Student: The target is an anti-sigma factor antagonist from Eubacteriales, possibly one domain of it, and the binder is an antibody Fv. Here are the sequences, with each chain numbered sequentially.
Target: MLDINMKENGKELTVELKGELNVGTSPELEQALKGKLEEVDKLIFDLSGLEYISSAGLRVLLFSHQTVSKNGTMIIRNLTDEVKDIFEVTGFSDAMNIE
Starting design: VH: QVQLVQSGAEVKKPGSSVKVSCKASGGTSDVLPVGWVRQAPGQGLEWVGSVILFSGLTNYARKFQGRVTITADKSSNIAYMELTSLRFEDTAVYYCARPEIVLYRKYKKIYYYFLDVWGQGTTVTVSS VL: QSALTQPPSASGSPGQSVTISCTGTYNKNVGKWQASWYQQHAGKVPKLMIFEDNKRPSGVPDRFSGSKSGNTASLTVSGLQAEDEADYYCSSFDIKLSSLVFGGGTKLTVL

Computed backbone of the complex, before any changes:
């Protein structure tokens, strides 16, 4: 289960995720982001409610980073311990701007 | 859609080595981990090992430890599997595949659930 | 090496249902053991049919279903068609071996 809450403020988009981001829920996030990333200067993922992420979830974050980085910046905030650990083990944290 | 494209068939002598490549192509999605599975003629599927492209972290099945080296070039999105000291029983089709992975936090171990994208396979024949 | 036991063969007539079992010799996958199923036609690459015990990838018909009870996972193919004739492999991750483990495969014959 994944809850997605998005807040737009000008060219800043904040995406709050709660629950699990995995192969079953990643399509929901992909659909919610469709058409929204091309216009933003700053994309913020607030992952304070994210309890779980798999490699499928990491790919959506990576795609979002690649898309936004053409014209802006992506930031990941508030990693839980579970998500932080997989970011570190996979080397994903070296590719991302984490606060 | 993402495709995994492997290098061509190899014929090798016993005692030699083979190196198979696996490149993600098509689509825009990166492949974070790459796994390797082999299938001897008329036999089932057998896990060889994996690499995570970003970290270079590897996992080798016990049967192949000491003879297999799996590497990655993250800039080109290519993984390699090298198998040394080849024997006749190493004759097989070698597949690369993309695993879904998670961290099992209690033991700090990578858990490999399933393989959702498969390469076309590379036939390696060990023959004198 | 861990073992996942499958019957070596299964058969059914067109339109019927067939269930293929996959039994682990250990259920000590820490947390939760989860099964996946692969279809492989002769001379072709394997294809993921079921993951996480009972979920289907996009493009896999709903006549393929999976279930699990205790140490036994099951793949059910309903409304059998000729193109379902293939080898079917179950798989699960063995945390102790740090390895993905495959069953020996089941040859499904239609007719």
């Amino acid at each position: 289960m994944l809850d997605i809450n998005m807040k737009e403020n000008g060219k800043e988009l904040t995406v709050e995720l709660k629950g699990e981001l995995n192969v079953g829920t990643s399509p929901e996030l992909e659909q919610a982001l469709k058409g929204k990333l091309e216009e933003v200067d700053k994309l913020i993922f607030d992952l304070s409610g994210l309890e779980y992420i798999s490699s499928a979830g990491l790919r959506v974050l990576l795609f979002s980073h690649q898309t936004v980085s053409k014209n802006g910046t992506m930031i990941i905030r508030n990693l839980t311990d579970e998500v932080k650990d997989i970011f570190e083990v996979t080397g994903f944290s070296d590719a991302m701007n984490i606060e | 859609q993402v495709q995994l494209v492997q290098s061509g068939a190899e014929v090798k002598k016993p005692g030699s080595s083979v190196k198979v490549s696996c490149k993600a192509s098509g689509g825009t999605s990166d492949v974070l981990p790459v796994g390797w599975v082999r299938q001897a003629p008329g036999q089932g599927l057998e896990w060889v090992g994996s690499v995570i492209l970003f970290s270079g972290l590897t996992n080798y099945a016990r049967k192949f430890q000491g003879r297999v080296t799996i590497t990655a070039d993250k800039s080109s999105n290519i993984a390699y599997m090298e198998l040394t000291s080849l024997r006749f029983e190493d004759t097989a089709v070698y597949y690369c595949a993309r695993p879904e992975i998670v961290l099992y936090r209690k033991y700090k171990k990578i858990y490999y659930y399933f393989l959702d994208v498969w390469g076309q396979g590379t036939t390696v024949t060990v023959s004198s | 090496q861990s073992a996942l036991t499958q019957p070596p063969s299964a058969s059914g007539s067109p339109g019927q249902s067939v269930t293929i079992s996959c039994t682990g010799t250990y259920n000590k996958n820490v947390g939760k053991w989860q099964a996946s199923w692969y279809q492989q036609h002769a001379g072709k690459v394997p294809k993921l049919m079921i993951f996480e015990d009972n979920k289907r990838p996009s493009g896999v018909p709903d006549r393929f279903s999976g279930s699990k009870s205790g140490n036994t996972a099951s793949l059910t193919v309903s409304g059998l068609q000729a193109e379902d004739e293939a080898d079917y492999y179950c798989s699960s991750f063995d945390i102790k071996l740090s390895s993905l483990v495959f069953g020996g495969g089941t040859k499904l014959t239609v007719l």
How does this design sit on the target?

Tutor: Mostly through its heavy chain. I write H: and L: before binder residues; those without a prefix belong to the target. In CDR-H1, H:T28 packs on F63, H:D30 packs on L62 and hydrogen-bonds to Q66, H:L32 covers L58 and R59, and H:P33 meets S55. In CDR-H2, H:I52 packs on T90, and H:F54 fills a patch formed by L62, G91, F92 and A95. CDR-H3 does the most: H:E100 bonds to S54, S55 and the backbone of A56 and pairs with R59, H:I101 makes backbone hydrogen bonds to S55, H:V102 lies on Y52 and S54, H:L103 on D85 and I86, and H:R105 forms a salt bridge with D85. The light chain adds only L:F51, against V23. All of this is computed: the structures are models, and every effect below is a score from a structure predictor, with no experiment behind it.

Student: This design is the reference, then. The first mutation is H:V102T, in CDR-H3. What happens?

Tutor: Predicted affinity rises, so this mutant becomes the reference. H:V102 packs on Y52 and S54. H:T102 keeps both contacts, and its side chain adds a hydrogen bond to the backbone of I53. Threonine is about the size of valine but carries a hydroxyl, so the extra polar contact probably accounts for the gain.

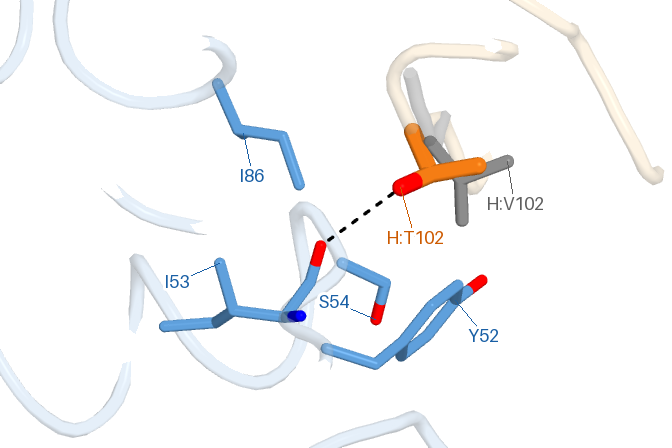
Close-up of H:V102T, with the old side chain in gray, the new one in orange, and Y52, I53, S54 and I86 of the target in blue. Dashes in these pictures mark polar contacts in a single prediction; the description keeps to bonds found in a majority of the models.

Student: Next is H:L32I, in CDR-H1.

Tutor: Predicted affinity is essentially unchanged, and the reference stays. Leucine and isoleucine both pack on L58 and R59. They are similar in size and equally greasy, which likely explains why the model hardly separates them.

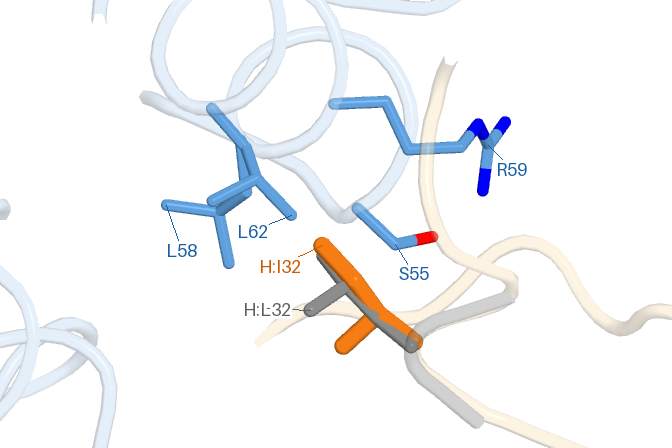
Close-up of H:L32I, with S55, L58, R59 and L62 of the target.

Student: Now a mutant with four mutations: H:P33L in CDR-H1, H:I52V and H:L57G in CDR-H2, and H:L103R in CDR-H3.

Tutor: It ranks far worse, so the reference stays. H:L33 nearly loses S55, H:V52 still packs on T90, and H:G57 gives up a weak contact with V89. H:R103 gains a salt bridge with D85 while touching E82 and I86, but no longer packs on V89. Nearby, H:D30 loses both L62 and Q66. The new salt bridge evidently doesn't rescue the mutant, but four mutations at once can't show which one does the damage.

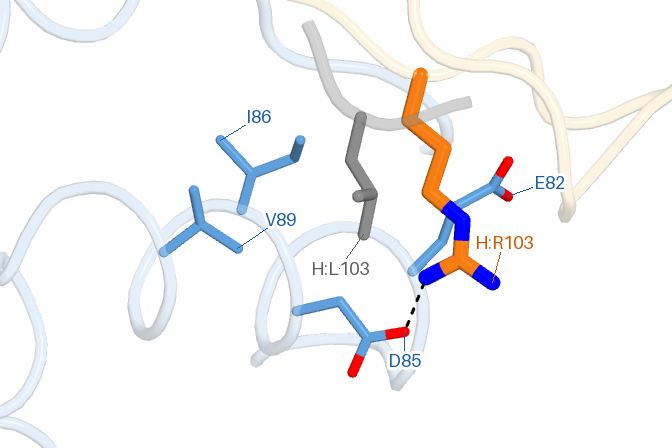
Close-up of H:L103R, with E82, D85, I86 and V89 of the target.

Student: Position 103 also changes alone, as H:L103I.

Tutor: A predicted loss; the reference stays. H:L103 packs on D85, I86 and V89, and so does H:I103, while H:L57 even picks up T90. The contact list doesn't explain the drop. Perhaps the differently branched side chain fits less well.

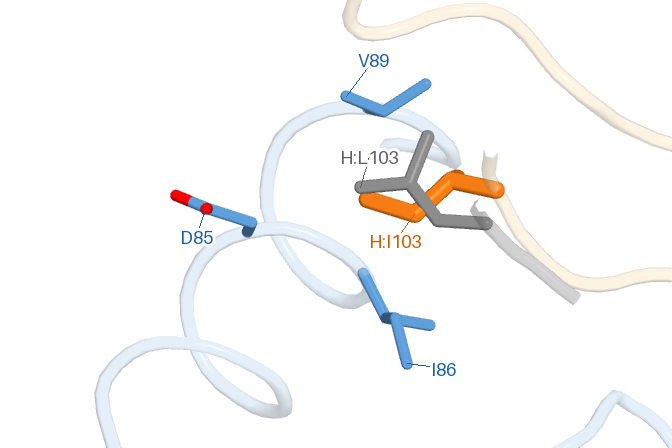
Close-up of H:L103I, with D85, I86 and V89 of the target.

Student: What about H:D30N, in CDR-H1?

Tutor: No real change in predicted affinity, so the reference stays. Aspartate and asparagine both pack on L62 and hydrogen-bond to Q66. Q66 is uncharged, which may be why losing the negative charge costs nothing.

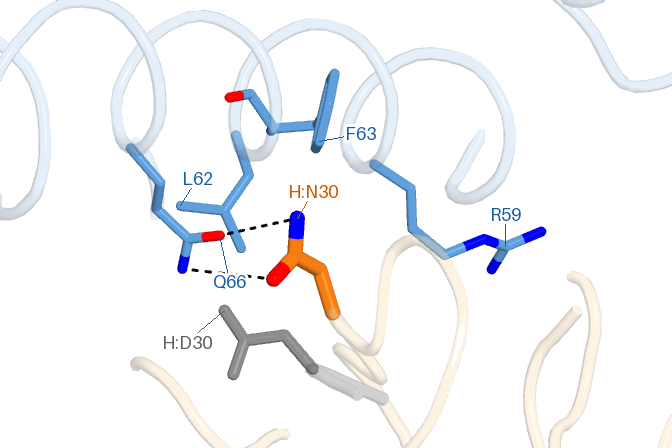
Close-up of H:D30N, with R59, L62, F63 and Q66 of the target.

Student: Back to position 32, this time with H:L32Y.

Tutor: This mutant ranks worse, and the reference stays. H:L32 packs on L58 and R59, whereas H:Y32 has lost L58 and only grazes R59. H:D30 also loses its hydrogen bond to Q66. Tyrosine is bulkier and more polar than leucine, so it probably suits this greasy spot less well.

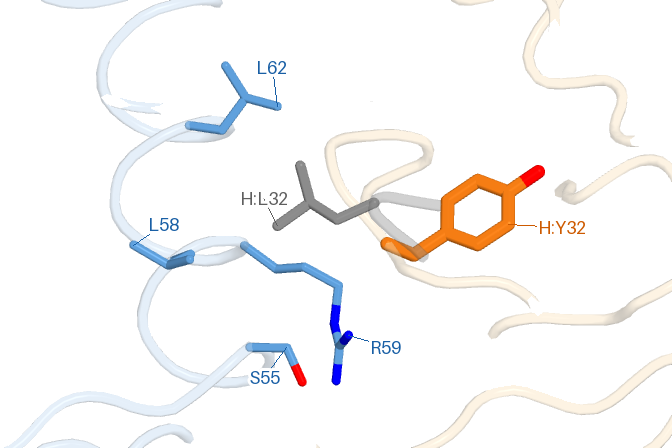
Close-up of H:L32Y, with S55, L58, R59 and L62 of the target.

Student: And H:L32F, which has the ring without the hydroxyl?

Tutor: Predicted affinity holds level, so the reference stays. H:F32 keeps L58 and swaps R59 for T90. The H:D30 bond to Q66 goes here too, but the side chains of H:S55 and H:E100 gain hydrogen bonds to the backbones of V89 and V23. Those changes may roughly cancel. Since phenylalanine is tolerated, a ring alone isn't the problem with tyrosine.

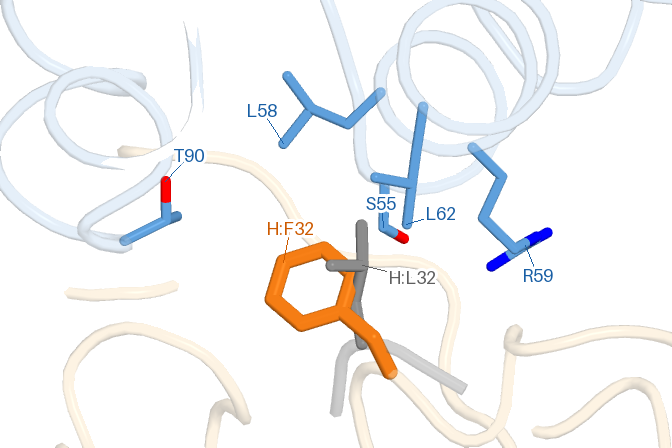
Close-up of H:L32F, with S55, L58, R59, L62 and T90 of the target.

Student: The next mutation is H:I101F, in CDR-H3.

Tutor: Predicted affinity falls, and the reference stays. Both residues make the backbone hydrogen bonds to S55 and pack on it. H:F101 even adds L58 and T90, but H:P33 loses S55. More contact doesn't mean a better rank here; the larger ring may crowd its neighbours.

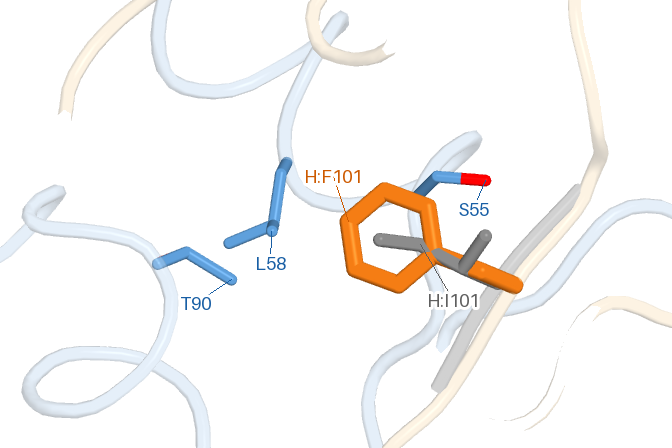
Close-up of H:I101F, with S55, L58 and T90 of the target.

Student: Position 103 comes up again, with H:L103Y.

Tutor: A predicted gain, and this mutant is the new reference, carrying H:T102 and H:Y103. Tyrosine packs on the same D85, I86 and V89 as leucine. H:S55 gains a side-chain hydrogen bond to the backbone of V89, while H:P33 and H:I101 stop packing on S55. The site mixes greasy and acidic residues, so a side chain that is both aromatic and polar plausibly suits it.

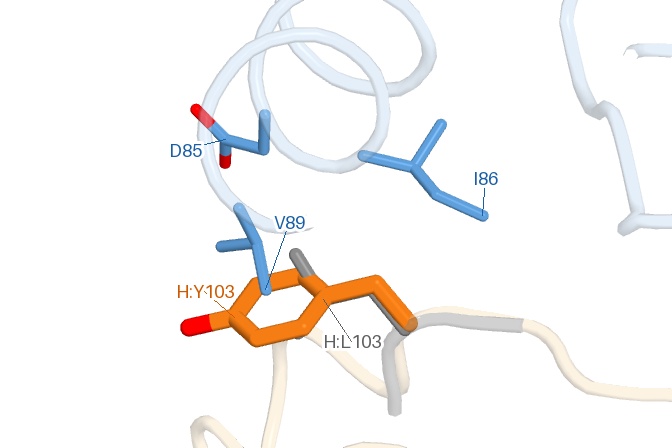
Close-up of H:L103Y, with D85, I86 and V89 of the target.

Student: Another mutant has four mutations: H:T28V in CDR-H1, H:F54L in CDR-H2, and H:R98G and H:Y103G in CDR-H3.

Tutor: It ranks far worse, so the reference stays. The model no longer settles on a trustworthy way of docking, so there are no new contacts to read. In the reference, H:T28 packs on F63, H:F54 on G91, F92 and A95, H:R98 on R59, and H:Y103 on D85, I86 and V89. Both glycines remove a whole side chain, which may weaken the grip, but the blame can't be divided.

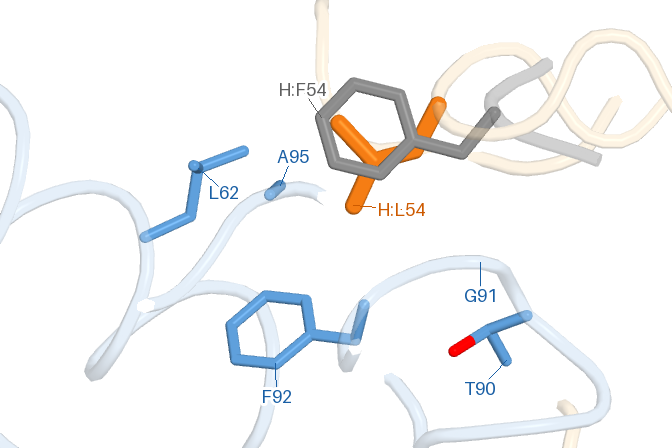
Close-up of H:F54L, with L62, T90, G91, F92 and A95 of the target.

Student: Four more together: H:T28N, H:D30N and H:L32I in CDR-H1, with H:R105S in CDR-H3.

Tutor: Predicted affinity rises, and all four mutations carry into the new reference. H:N28 keeps F63. H:N30 packs on L62 and bonds to Q66, where H:D30 was only grazing both. H:I32 covers S55, L58 and R59, up from S55 alone. H:S105 trades the salt bridge with D85 for hydrogen bonds to E82 and D85. There are losses too: H:S55 lets go of V89 and T90, and H:E100 loses its salt bridge with R59. H:D30N and H:L32I were each neutral alone in an earlier reference, so the gain may come from the other two or from the combination.

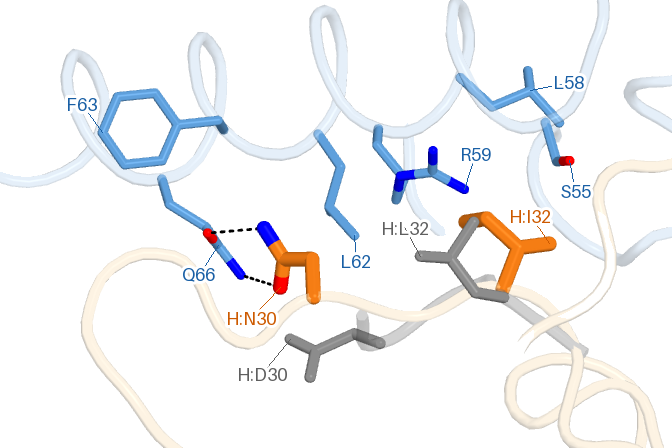
Close-up of H:L32I and H:D30N, with S55, L58, R59, L62, F63 and Q66 of the target.

Student: In this new reference, H:T102V puts valine back at 102.

Tutor: The mutant ranks worse, so the reference keeps threonine. H:V102 still packs on Y52 and S54 but loses the hydrogen bond to the backbone of I53. Contacts gained elsewhere, including H:Y113 bonding to Y52, don't make up for it. This mirrors the first mutant, and again the hydroxyl is the likely reason.

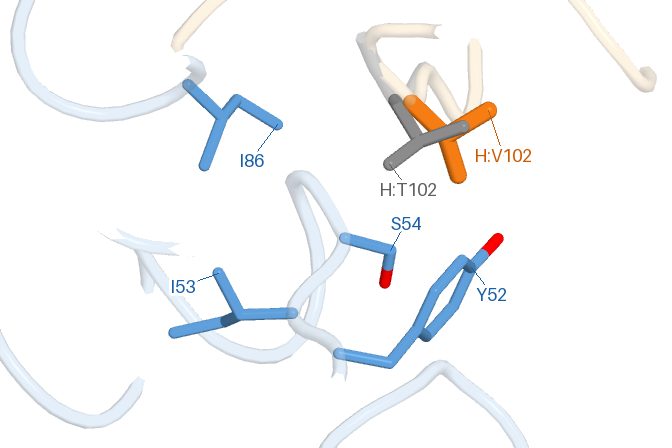
Close-up of H:T102V, with Y52, I53, S54 and I86 of the target.

Student: Next, H:F54Y in CDR-H2, H:E100S and H:Y104S in CDR-H3, and L:E52Y in CDR-L2, all in one mutant.

Tutor: A predicted loss; the reference stays. H:Y54 keeps L62 and A95 but drops G91 and F92. H:E100 bonds to S54, S55 and the backbone of A56, while H:S100 merely brushes S55. H:Y104 and L:E52 have only faint contacts to begin with. The shorter serine at 100 may well contribute, but nothing isolates it.

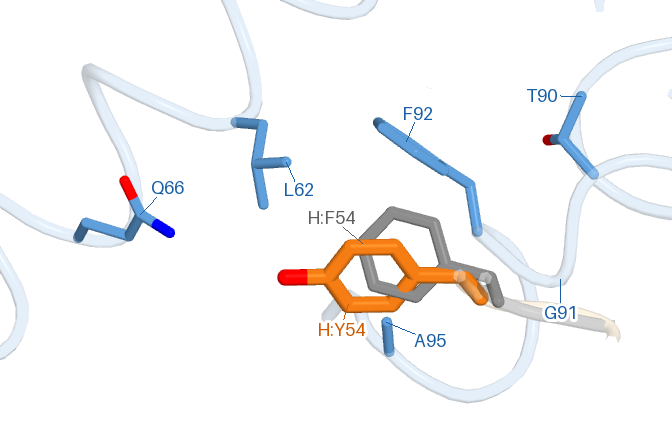
Close-up of H:F54Y, with L62, Q66, T90, G91, F92 and A95 of the target.

Student: Here's a light-chain mutation, L:G31K in CDR-L1.

Tutor: Predicted affinity stays put, and so does the reference. Neither glycine nor lysine has a steady contact with the target, so the new charge probably has little there to act on.

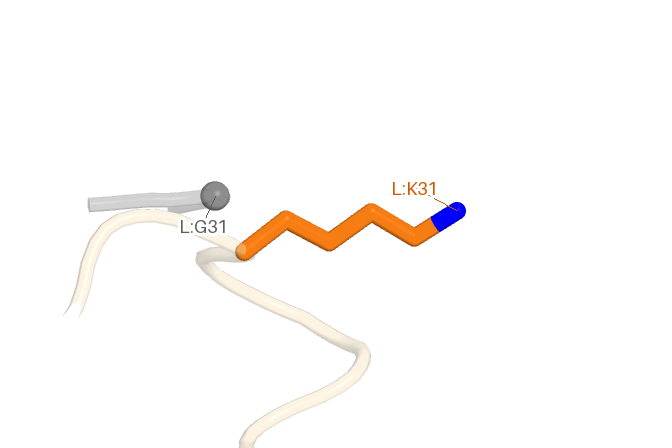
Close-up of L:G31K, with no target residue close enough to be drawn.

Student: Then H:I52E in CDR-H2, with H:T102Q, H:Y104Q and H:S105G in CDR-H3.

Tutor: This one ranks far worse, and the reference stays. The binder shifts on the target. H:E52 loses T90, H:Q102 keeps only a faint touch on Y52, H:G105 loses E82 and D85, and H:I32 comes away from S55, L58 and R59. A charge in place of greasy isoleucine is a plausible culprit, though the four mutations can't be separated.

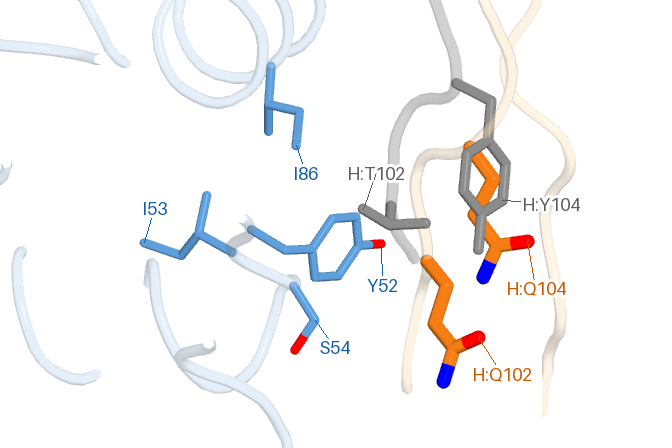
Close-up of H:T102Q and H:Y104Q, with Y52, I53, S54 and I86 of the target.

Student: What does H:Y111V do, in CDR-H3?

Tutor: Nothing noticeable to predicted affinity; the reference stays. Neither side chain has a steady contact with the target, which probably explains the tolerance.

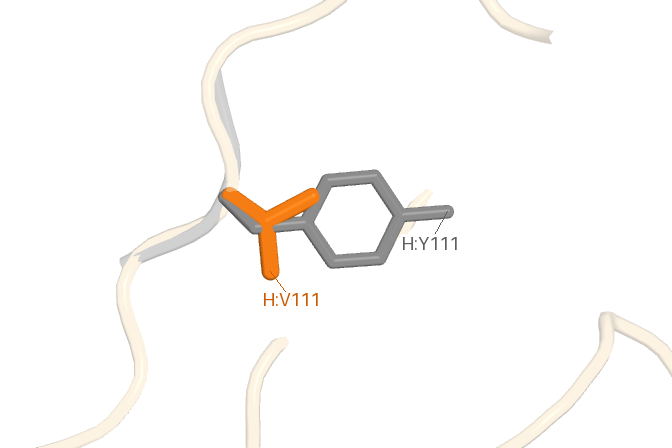
Close-up of H:Y111V, with no target residue close enough to be drawn.

Student: And H:I52V, now by itself?

Tutor: Predicted affinity drops sharply, so the reference keeps isoleucine. H:V52 still packs on T90, and H:P33 and H:S55 even gain contacts, while H:I32 loses S55. Valine is smaller and may fill the spot less fully, but the contacts don't account for so large a loss.

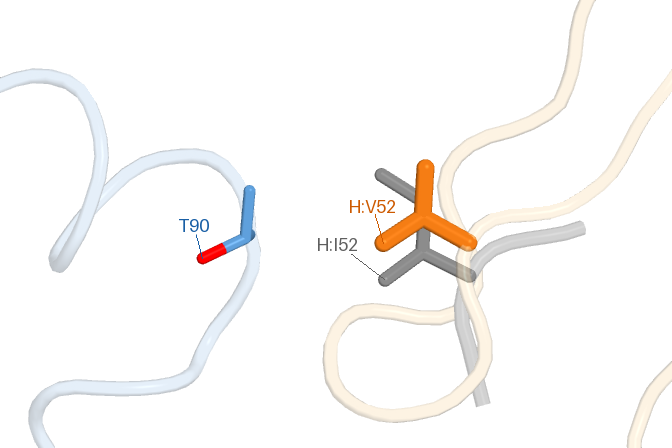
Close-up of H:I52V, with T90 of the target.

Student: So which design ends up best?

Tutor: The current reference, with H:T28N, H:D30N, H:L32I, H:V102T, H:L103Y and H:R105S. Its predicted affinity is far better than the starting design's.
Best design: VH: QVQLVQSGAEVKKPGSSVKVSCKASGGNSNVIPVGWVRQAPGQGLEWVGSVILFSGLTNYARKFQGRVTITADKSSNIAYMELTSLRFEDTAVYYCARPEITYYSKYKKIYYYFLDVWGQGTTVTVSS VL: QSALTQPPSASGSPGQSVTISCTGTYNKNVGKWQASWYQQHAGKVPKLMIFEDNKRPSGVPDRFSGSKSGNTASLTVSGLQAEDEADYYCSSFDIKLSSLVFGGGTKLTVL

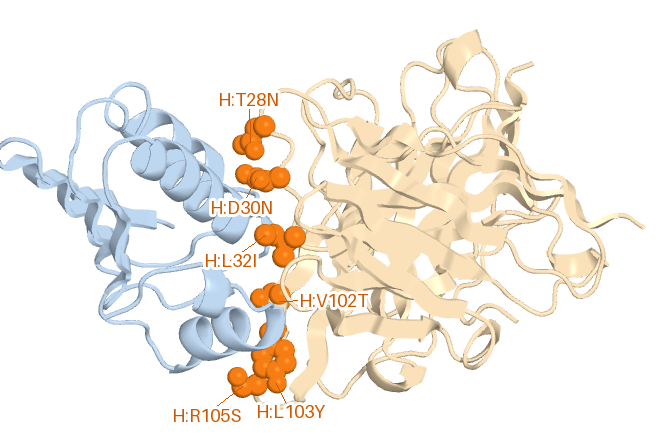
The whole final complex, with the target in pale blue, the binder in pale orange, and the side chains that differ from the start as orange spheres.

Student: What does this target want from a binder?

Tutor: The predictions favor a heavy-chain interface with a greasy core and well-placed polar contacts. At H:52, facing T90, keep isoleucine: even valine alone costs a lot. At H:32, near L58, a greasy side chain serves, whether leucine, isoleucine or phenylalanine, but tyrosine doesn't. At H:101, isoleucine ranks above phenylalanine. At H:102, a small side chain with a hydroxyl is favored, since threonine beats valine in both directions. At H:103, beside D85, I86 and V89, tyrosine ranks above leucine, and leucine above isoleucine; arginine and glycine appear there only in mutants that lose heavily.

Other lessons are less certain. Keeping phenylalanine at H:54 and glutamate at H:100 looks prudent, because their replacements appear only in losing groups. Asparagine at H:28 and serine at H:105 arrive in a winning group, so their own shares are unknown, though that group shows the salt bridge from H:105 to D85 isn't essential. Aspartate and asparagine rank alike at H:30 when swapped alone. L:31 and H:111, away from the target, offer little to gain. Above all, avoid judging a mutation by its contact count: H:I101F adds contacts and still ranks worse.